The starting design is a 118-residue nanobody (VHH) for which modelling finds no reliable placement on its target, an HPr family phosphocarrier protein from Opitutaceae. All structures and binding outcomes described here are computed, and none is measured.

Target sequence: MKTKIVRVPWPQGLHLLPAATIVRAAQRFRSSIHVRVGSRMSEATSILGLVVLCATLNTEVRIEIQGEDEREALHAVAACFESDPSTRP

Starting binder sequence: QVQLVESGGGLVQAGGSLRLSCVVSGSVSNIAFVGWYRQAPGKQRELVAAILIDGGTDYVDSVKGRFTISKDNAKKTVYLQMNSLKPEDTADYFCNLYSLSLPSGSVWGQGTQVTVSS

Predicted complex (target, then binder):
Amino acid sequence: MKTKIVRVPWPQGLHLLPAATIVRAAQRFRSSIHVRVGSRMSEATSILGLVVLCATLNTEVRIEIQGEDEREALHAVAACFESDPSTRP
Amino acid sequence: QVQLVESGGGLVQAGGSLRLSCVVSGSVSNIAFVGWYRQAPGKQRELVAAILIDGGTDYVDSVKGRFTISKDNAKKTVYLQMNSLKPEDTADYFCNLYSLSLPSGSVWGQGTQVTVSS
Repeated sequence: MKTKIVRVPWPQGLHLLPAATIVRAAQRFRSSIHVRVGSRMSEATSILGLVVLCATLNTEVRIEIQGEDEREALHAVAACFESDPSTRP
Repeated sequence: QVQLVESGGGLVQAGGSLRLSCVVSGSVSNIAFVGWYRQAPGKQRELVAAILIDGGTDYVDSVKGRFTISKDNAKKTVYLQMNSLKPEDTADYFCNLYSLSLPSGSVWGQGTQVTVSS
């Protein structure tokens, strides 16, 4: 199992666009991927679950991953928090 | 299109060193990581080391302290310095680039063979 803390970089928080980016990245891996904000948690493959976490700008988010490809999955999902989805179609 | 070409493999005695190179050609954006993988005969391909978008590095335990991943952005090249090589490091080594912008996510090189004799 791998965990990492990232911060929400988007002024509008974890809204539909960055959530879709996370879902697309997570779907490529066989590992179980969860995103946690405080006591709230969502599967990284659930776009509605991610949005209802209501993570705002600079909120700490914990990525929790377990599986055969957990290292790759962590790197890919964490990278979603380094990009600005509004600059890519 | 994006292509990766590995080089630097070969035959080396235990305790020796090799440096692998992975040259990236073409244009790609939003790179999440570039990783080195290896596959020994009869085994599944496994991650060995990765260099991340933020410049950080990640290594599997079996190579920590012996292998170093690095990059040269001007040459569009990612390196794997392999020191203190052991026979169990014998494998085909593959470079992988994962991009958030690519439809498939990943691009793989053709691989380069490393053989460590005792």

Residues are numbered sequentially along each chain, not by an antibody scheme. Every change is made in the binder, and each round is compared with the current lead, the best design up to that point.

Round 1 combines I53R and D54N in CDR2 with Y98N in CDR3; without a settled starting pose, the old residues have no assignable contacts. The predicted outcome is a large gain in binding, and all three changes are carried forward. Binder R53 hydrogen-bonds to the backbone of target A79 and E82 and lies against both, as well as target D84. Binder N54 hydrogen-bonds to target E82, and binder N98 to target R28. Adding a positive charge and removing a negative one plausibly suits the acidic patch, although no single change can be given the credit.

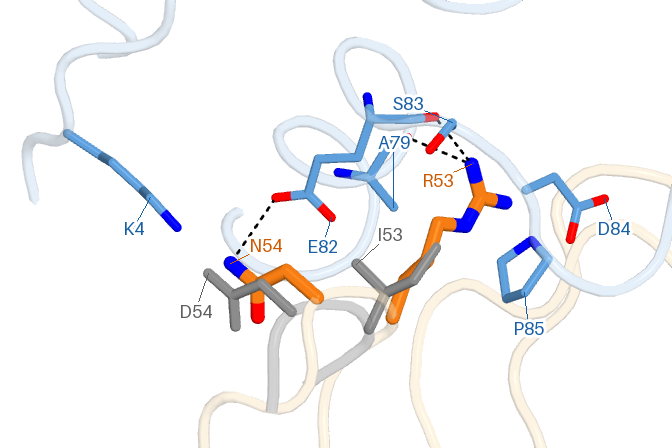
I53R and D54N, with old side chains in gray, new ones in orange and target residues, including A79, E82 and D84, in blue. Throughout, dashed lines are the polar contacts of just the one model drawn; the discussion ignores those that don't recur across predictions.

Round 2 makes N30Y and I31V in CDR1 and D58S in CDR2. Binder N30 has a backbone hydrogen bond to target D84, which binder I31 grazes, while binder D58 forms a salt bridge with target R71 and a hydrogen bond with target H75. The result is much poorer predicted binding, and the changes are dropped. No dependable pose remains. Losing the carboxylate is a likely cause, but the CDR1 changes may contribute.

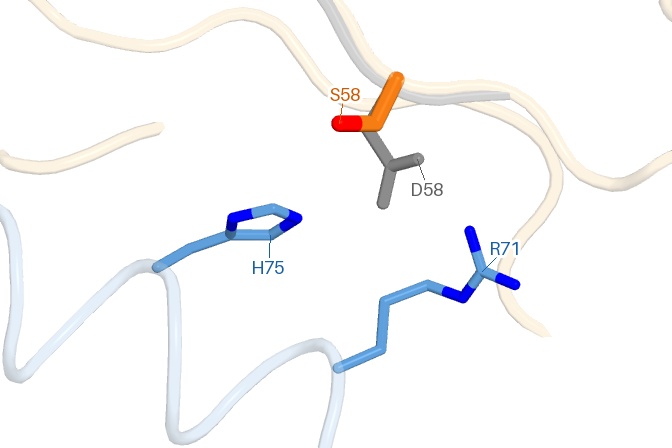
D58S superimposed on the earlier design's pose, beside target R71 and H75.

Round 3 tests S29Y in CDR1, where the serine only brushes target D84 and S86. The variant is predicted to engage the target far less strongly than the current lead and is set aside. It cannot be placed reliably. The serine's faint contacts do not explain this, though a bulky ring may not fit beside the target loop.

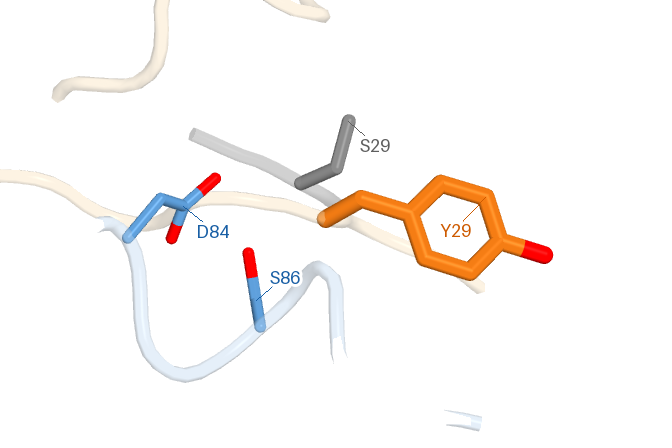
S29Y overlaid on the earlier pose, with target D84 and S86.

Round 4 introduces N98H, replacing the CDR3 asparagine that hydrogen-bonds to target R28. There is reason to expect that binding becomes neither stronger nor weaker, so the lead keeps asparagine. The histidine rests against target F29 instead, and binder F33 gains contact with target A76. The new packing may roughly compensate for the lost hydrogen bond.

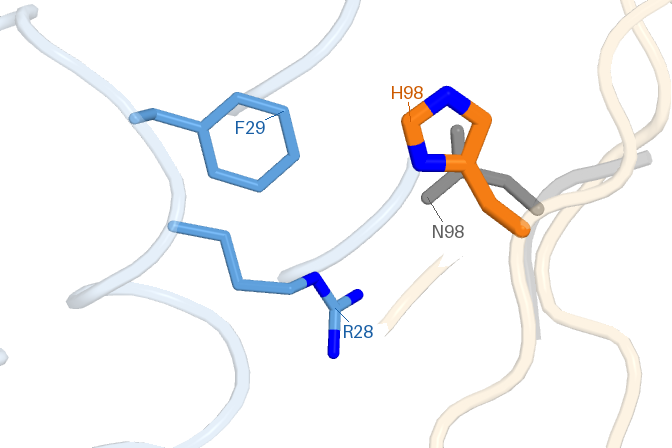
N98H with target R28 and F29.

Round 5 makes N30K at the CDR1 residue that has a backbone hydrogen bond to target D84. As a result, predicted affinity decreases, and the change is not kept. The lysine lacks that bond and merely skims target T87. Binder F33 gains contact with target A76, but binder R53 and N54 lose packing against target E82, and the arginine also against target A79. Extra positive charge near the acidic loop thus seems insufficient without a good fit.

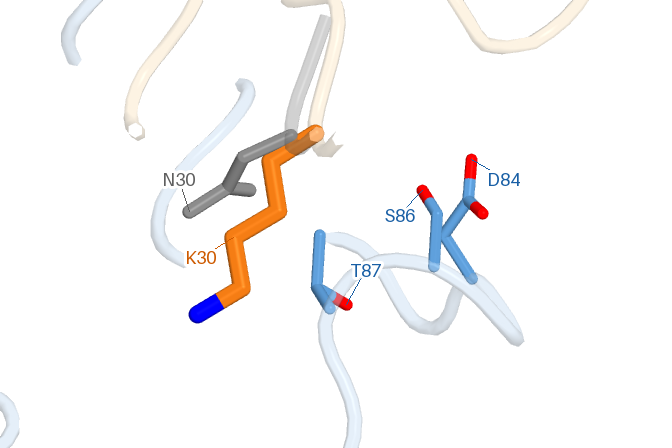
N30K with target D84, S86 and T87.

Round 6 tests L52P in CDR2, where the leucine lies against target H75. The computed outcome is a gain in binding, and this variant becomes the current lead. Proline touches the same histidine, so the contacts do not account for the gain. One possibility is that its ring restrains the backbone in a shape that presents the neighbouring binder R53 well.

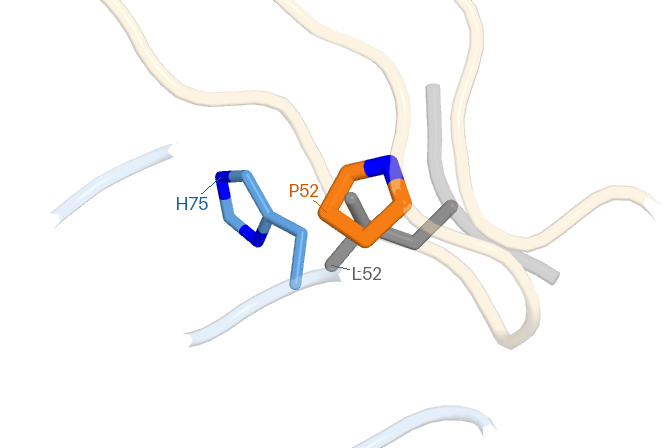
L52P beside target H75.

Round 7 introduces F33N in CDR1, replacing a ring that sits against target E72 and H75. The prediction is much poorer binding, and phenylalanine stays. The variant has no well-defined position on the target, probably because a short polar amide cannot replace the ring's broad packing surface.

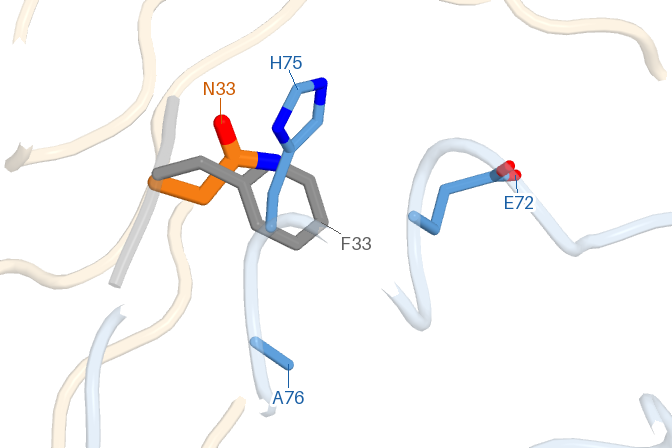
F33N superimposed on the earlier pose, with target E72, H75 and A76.

Round 8 tries F33Q at the same contact with target E72 and H75. In the model, this variant engages the target far less strongly than the current lead, and it is discarded. Again no reliable pose emerges. Glutamine reaches farther than asparagine, which suggests that the position needs a flat or nonpolar surface more than length.

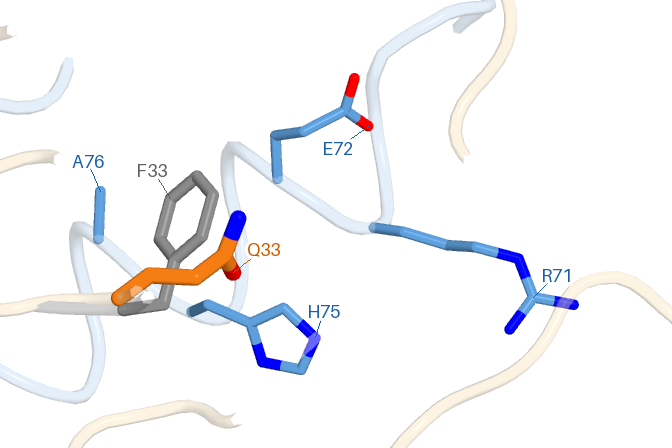
F33Q overlaid on the earlier pose, with target R71, E72, H75 and A76.

Round 9 makes R53D. The arginine hydrogen-bonds to the backbone of target A79 and E82 and stretches along the target loop from E82 to P85. Binding is expected to be much weaker, so arginine is retained. The variant finds no settled placement. Aspartate cannot donate those hydrogen bonds, and its charge is probably repelled by target E82 and D84.

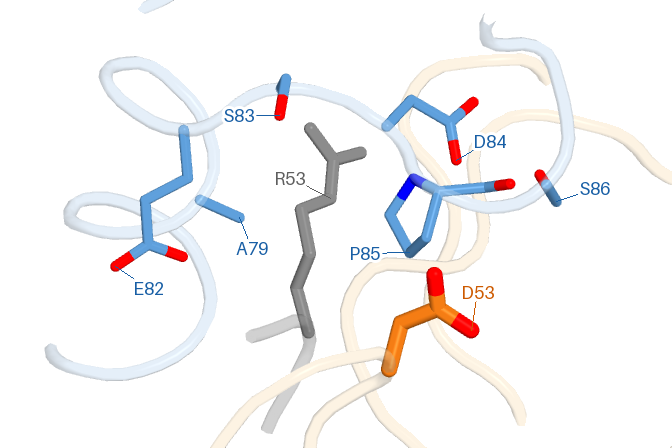
R53D set on the earlier pose, with target A79 and E82 through S86.

Round 10 tests N54I, at a CDR2 residue that now simply rests against target E82. With this change, predicted affinity decreases sharply, and the lead stands. Isoleucine touches target A79 and E82, but binder R53 loses its packing against target A79 and D84, and binder N30 loses its backbone hydrogen bond to target D84. The branched, nonpolar side chain appears to displace more useful contacts.

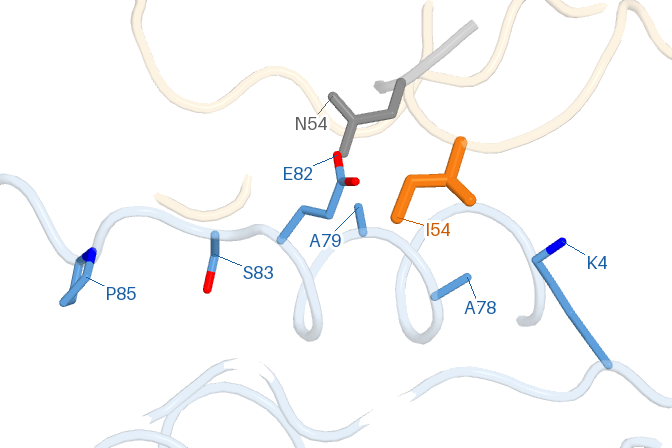
N54I with nearby target residues, including K4, A79 and E82.

Round 11 introduces S104D in CDR3, where the serine has a backbone hydrogen bond to target R28. The modelled outcome is no real change in binding, and serine remains. Aspartate keeps the same bond and forms no salt bridge with the arginine. A contact made through the main chain is presumably indifferent to this exchange of side chains.

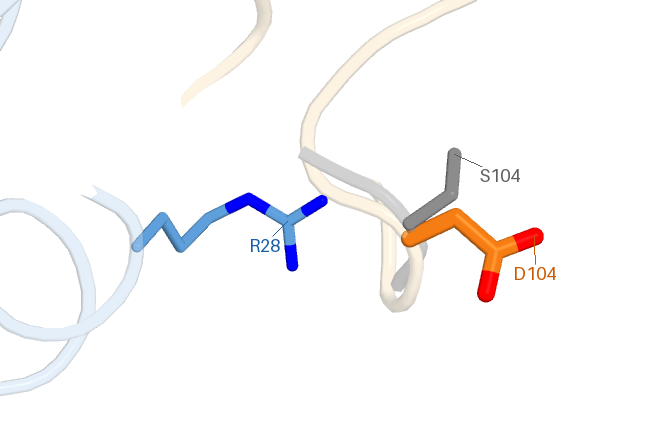
S104D beside target R28.

Round 12 makes A50Y in CDR2, at an alanine in marginal contact with target H75. This gives far poorer predicted binding and is not adopted. The binder can no longer be positioned with confidence. Binder F33, P52 and D58 already surround that histidine, so there may be no room for a tyrosine.

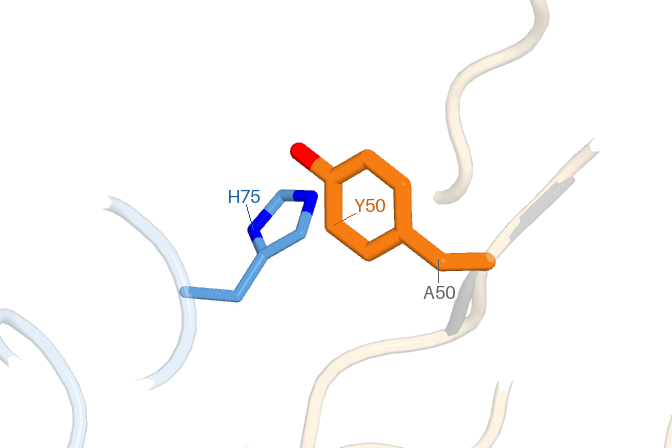
A50Y superimposed on the earlier pose, beside target H75.

Round 13 tests P52T, replacing the proline that lies against target H75. The variant is computed to engage the target less strongly than the current lead, which keeps proline. Threonine still touches the histidine, but binder R53 loses packing against target E82. Since leucine, proline and threonine all reach target H75, the preference for proline more likely reflects the shape of CDR2.

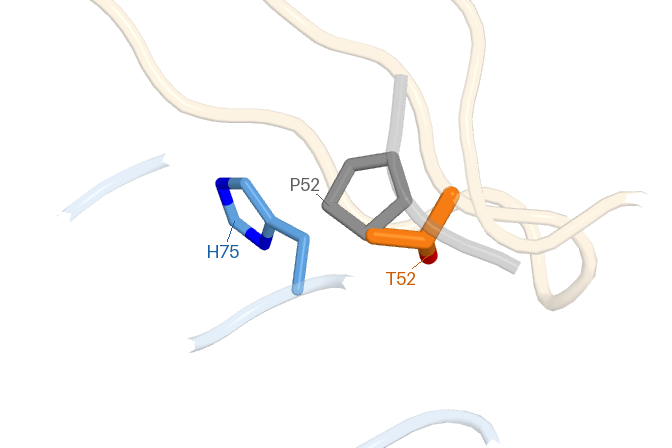
P52T with target H75.

Round 14 introduces A32M in CDR1, where the alanine lightly touches target H75, A76 and A79. There is reason to expect weaker binding, and the change is left out. Methionine presses against target A76 and A79, and binder S99 gains a backbone hydrogen bond to target R28. Meanwhile, binder L100 moves from target A79 and C80 to target R24 and A25. The longer side chain seems to push that leucine out of a better position.

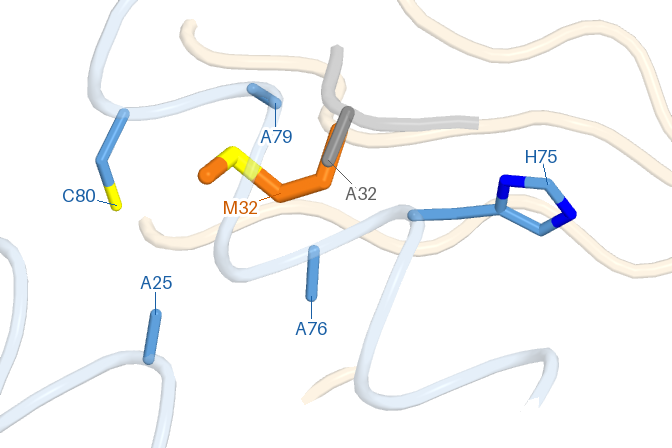
A32M with target A25, H75, A76, A79 and C80.

Round 15 makes L100N, at the CDR3 leucine that covers target A79 and C80. As a result, predicted affinity falls steeply, and leucine is kept. No trustworthy pose is found. This patch of the target is nonpolar, so an amide would probably shed its water without finding good hydrogen-bond partners.

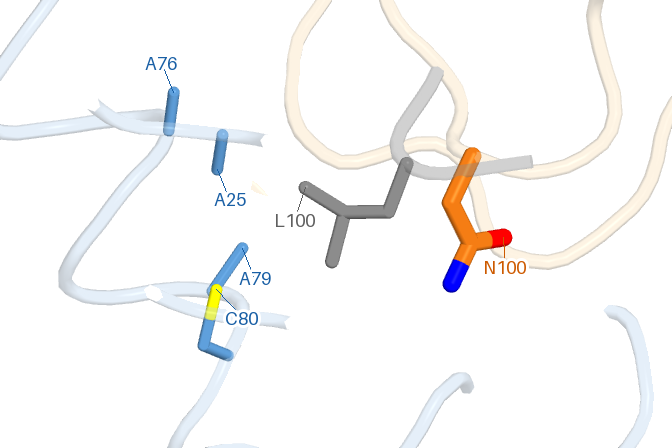
L100N overlaid on the earlier pose, with target A25, A76, A79 and C80.

Round 16 tries A32L, returning to the alanine that grazes target H75, A76 and A79. The predicted outcome is a large loss of binding, and alanine stays. Leucine contacts target A76 and A79, and binder F33, A50 and L100 gain packing against target A76, H75 and R24, respectively. However, binder N30 loses its hydrogen bond to target D84, and binder R53 loses its bond to the target E82 backbone and its contact with target P85. As with methionine, added bulk appears to disturb the surrounding interface.

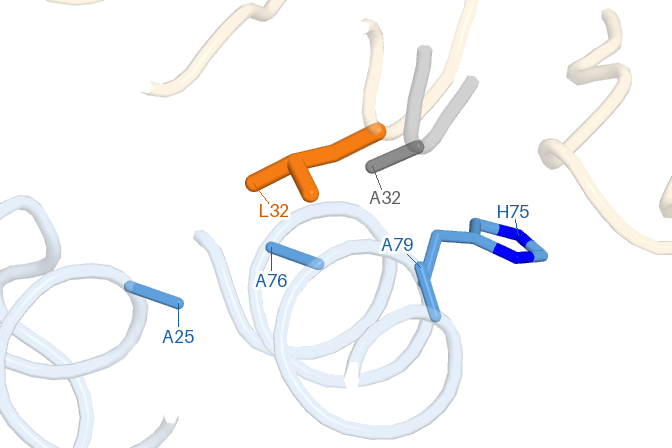
A32L with target A25, H75, A76 and A79.

Round 17 tests L100P, again replacing the leucine on target A79 and C80. The prediction is much poorer binding, so the lead is unchanged. The variant has no clear binding position. Proline is largely nonpolar, but it lacks leucine's reach and may bend CDR3 away from the patch.

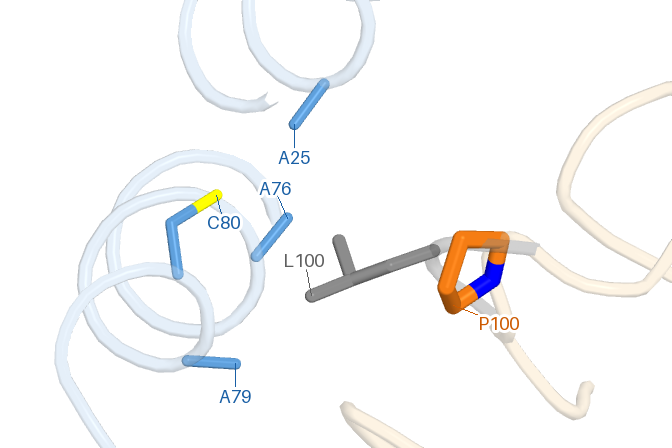
L100P set on the earlier pose, with target A25, A76, A79 and C80.

Round 18 makes N98F, at an asparagine that in the current lead only brushes target F29 and A76. The variant is predicted to engage the target more strongly than the lead, and replaces it. The ring nestles among target A25, R28, F29 and A76, probably filling a largely nonpolar recess more completely than asparagine or histidine does. The original tyrosine is also aromatic, but its replacement comes with two other changes, so its own effect is unknown.

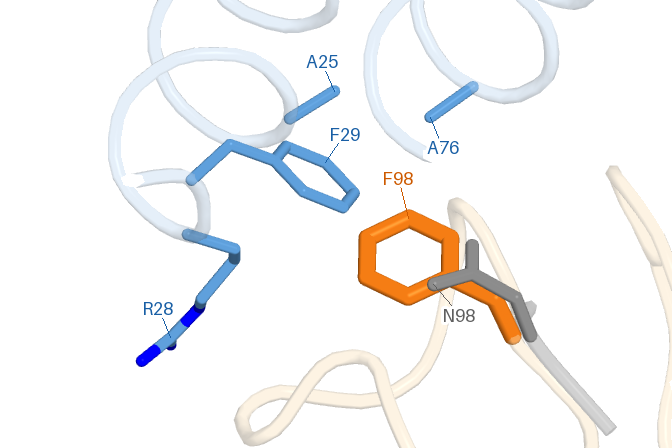
N98F with target A25, R28, F29 and A76.

The best design overall comes from round 18 and differs from the start by L52P, I53R, D54N and Y98F. It has a confidently modelled interface and far stronger predicted binding than the starting design.

Final binder sequence: QVQLVESGGGLVQAGGSLRLSCVVSGSVSNIAFVGWYRQAPGKQRELVAAIPRNGGTDYVDSVKGRFTISKDNAKKTVYLQMNSLKPEDTADYFCNLFSLSLPSGSVWGQGTQVTVSS

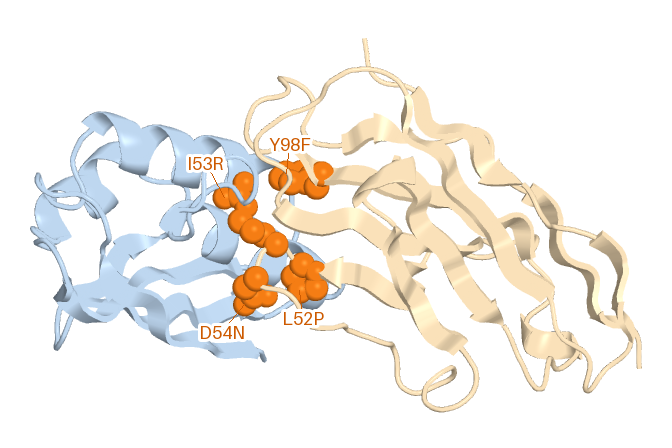
The whole final complex, with the target in pale blue, the binder in pale orange and side chains that differ from the start as orange spheres.

The predictions favor a binder that matches three neighbouring parts of this target. At the acidic loop around target E82 and D84, they favor arginine at binder position 53, which is long enough to lie along the loop and donate hydrogen bonds to its backbone. Asparagines at binder positions 30 and 54 support it, and proline is the best of the residues tried at 52.

Along the helix bearing target R71, E72 and H75, the favored design has an aromatic ring at binder position 33 and a salt-bridging aspartate at 58, although the latter is never tested alone. Binder Y59 and framework residues Y37 and L47 add contacts here and are not varied. On the largely nonpolar surface formed by target A25, F29, A76, A79 and C80, the predictions favor phenylalanine at binder position 98 and leucine at 100, with the backbone of binder P103 hydrogen-bonding to target R28 nearby.

The predictions disfavor bulky side chains at binder positions 29, 32 and 50, polar amides at 33 and 100, and proline at 100. Near the acidic loop, they argue against lysine at 30, aspartate at 53 and isoleucine at 54. Added packing appears to help only where it fills available space without displacing the main contacts already in place.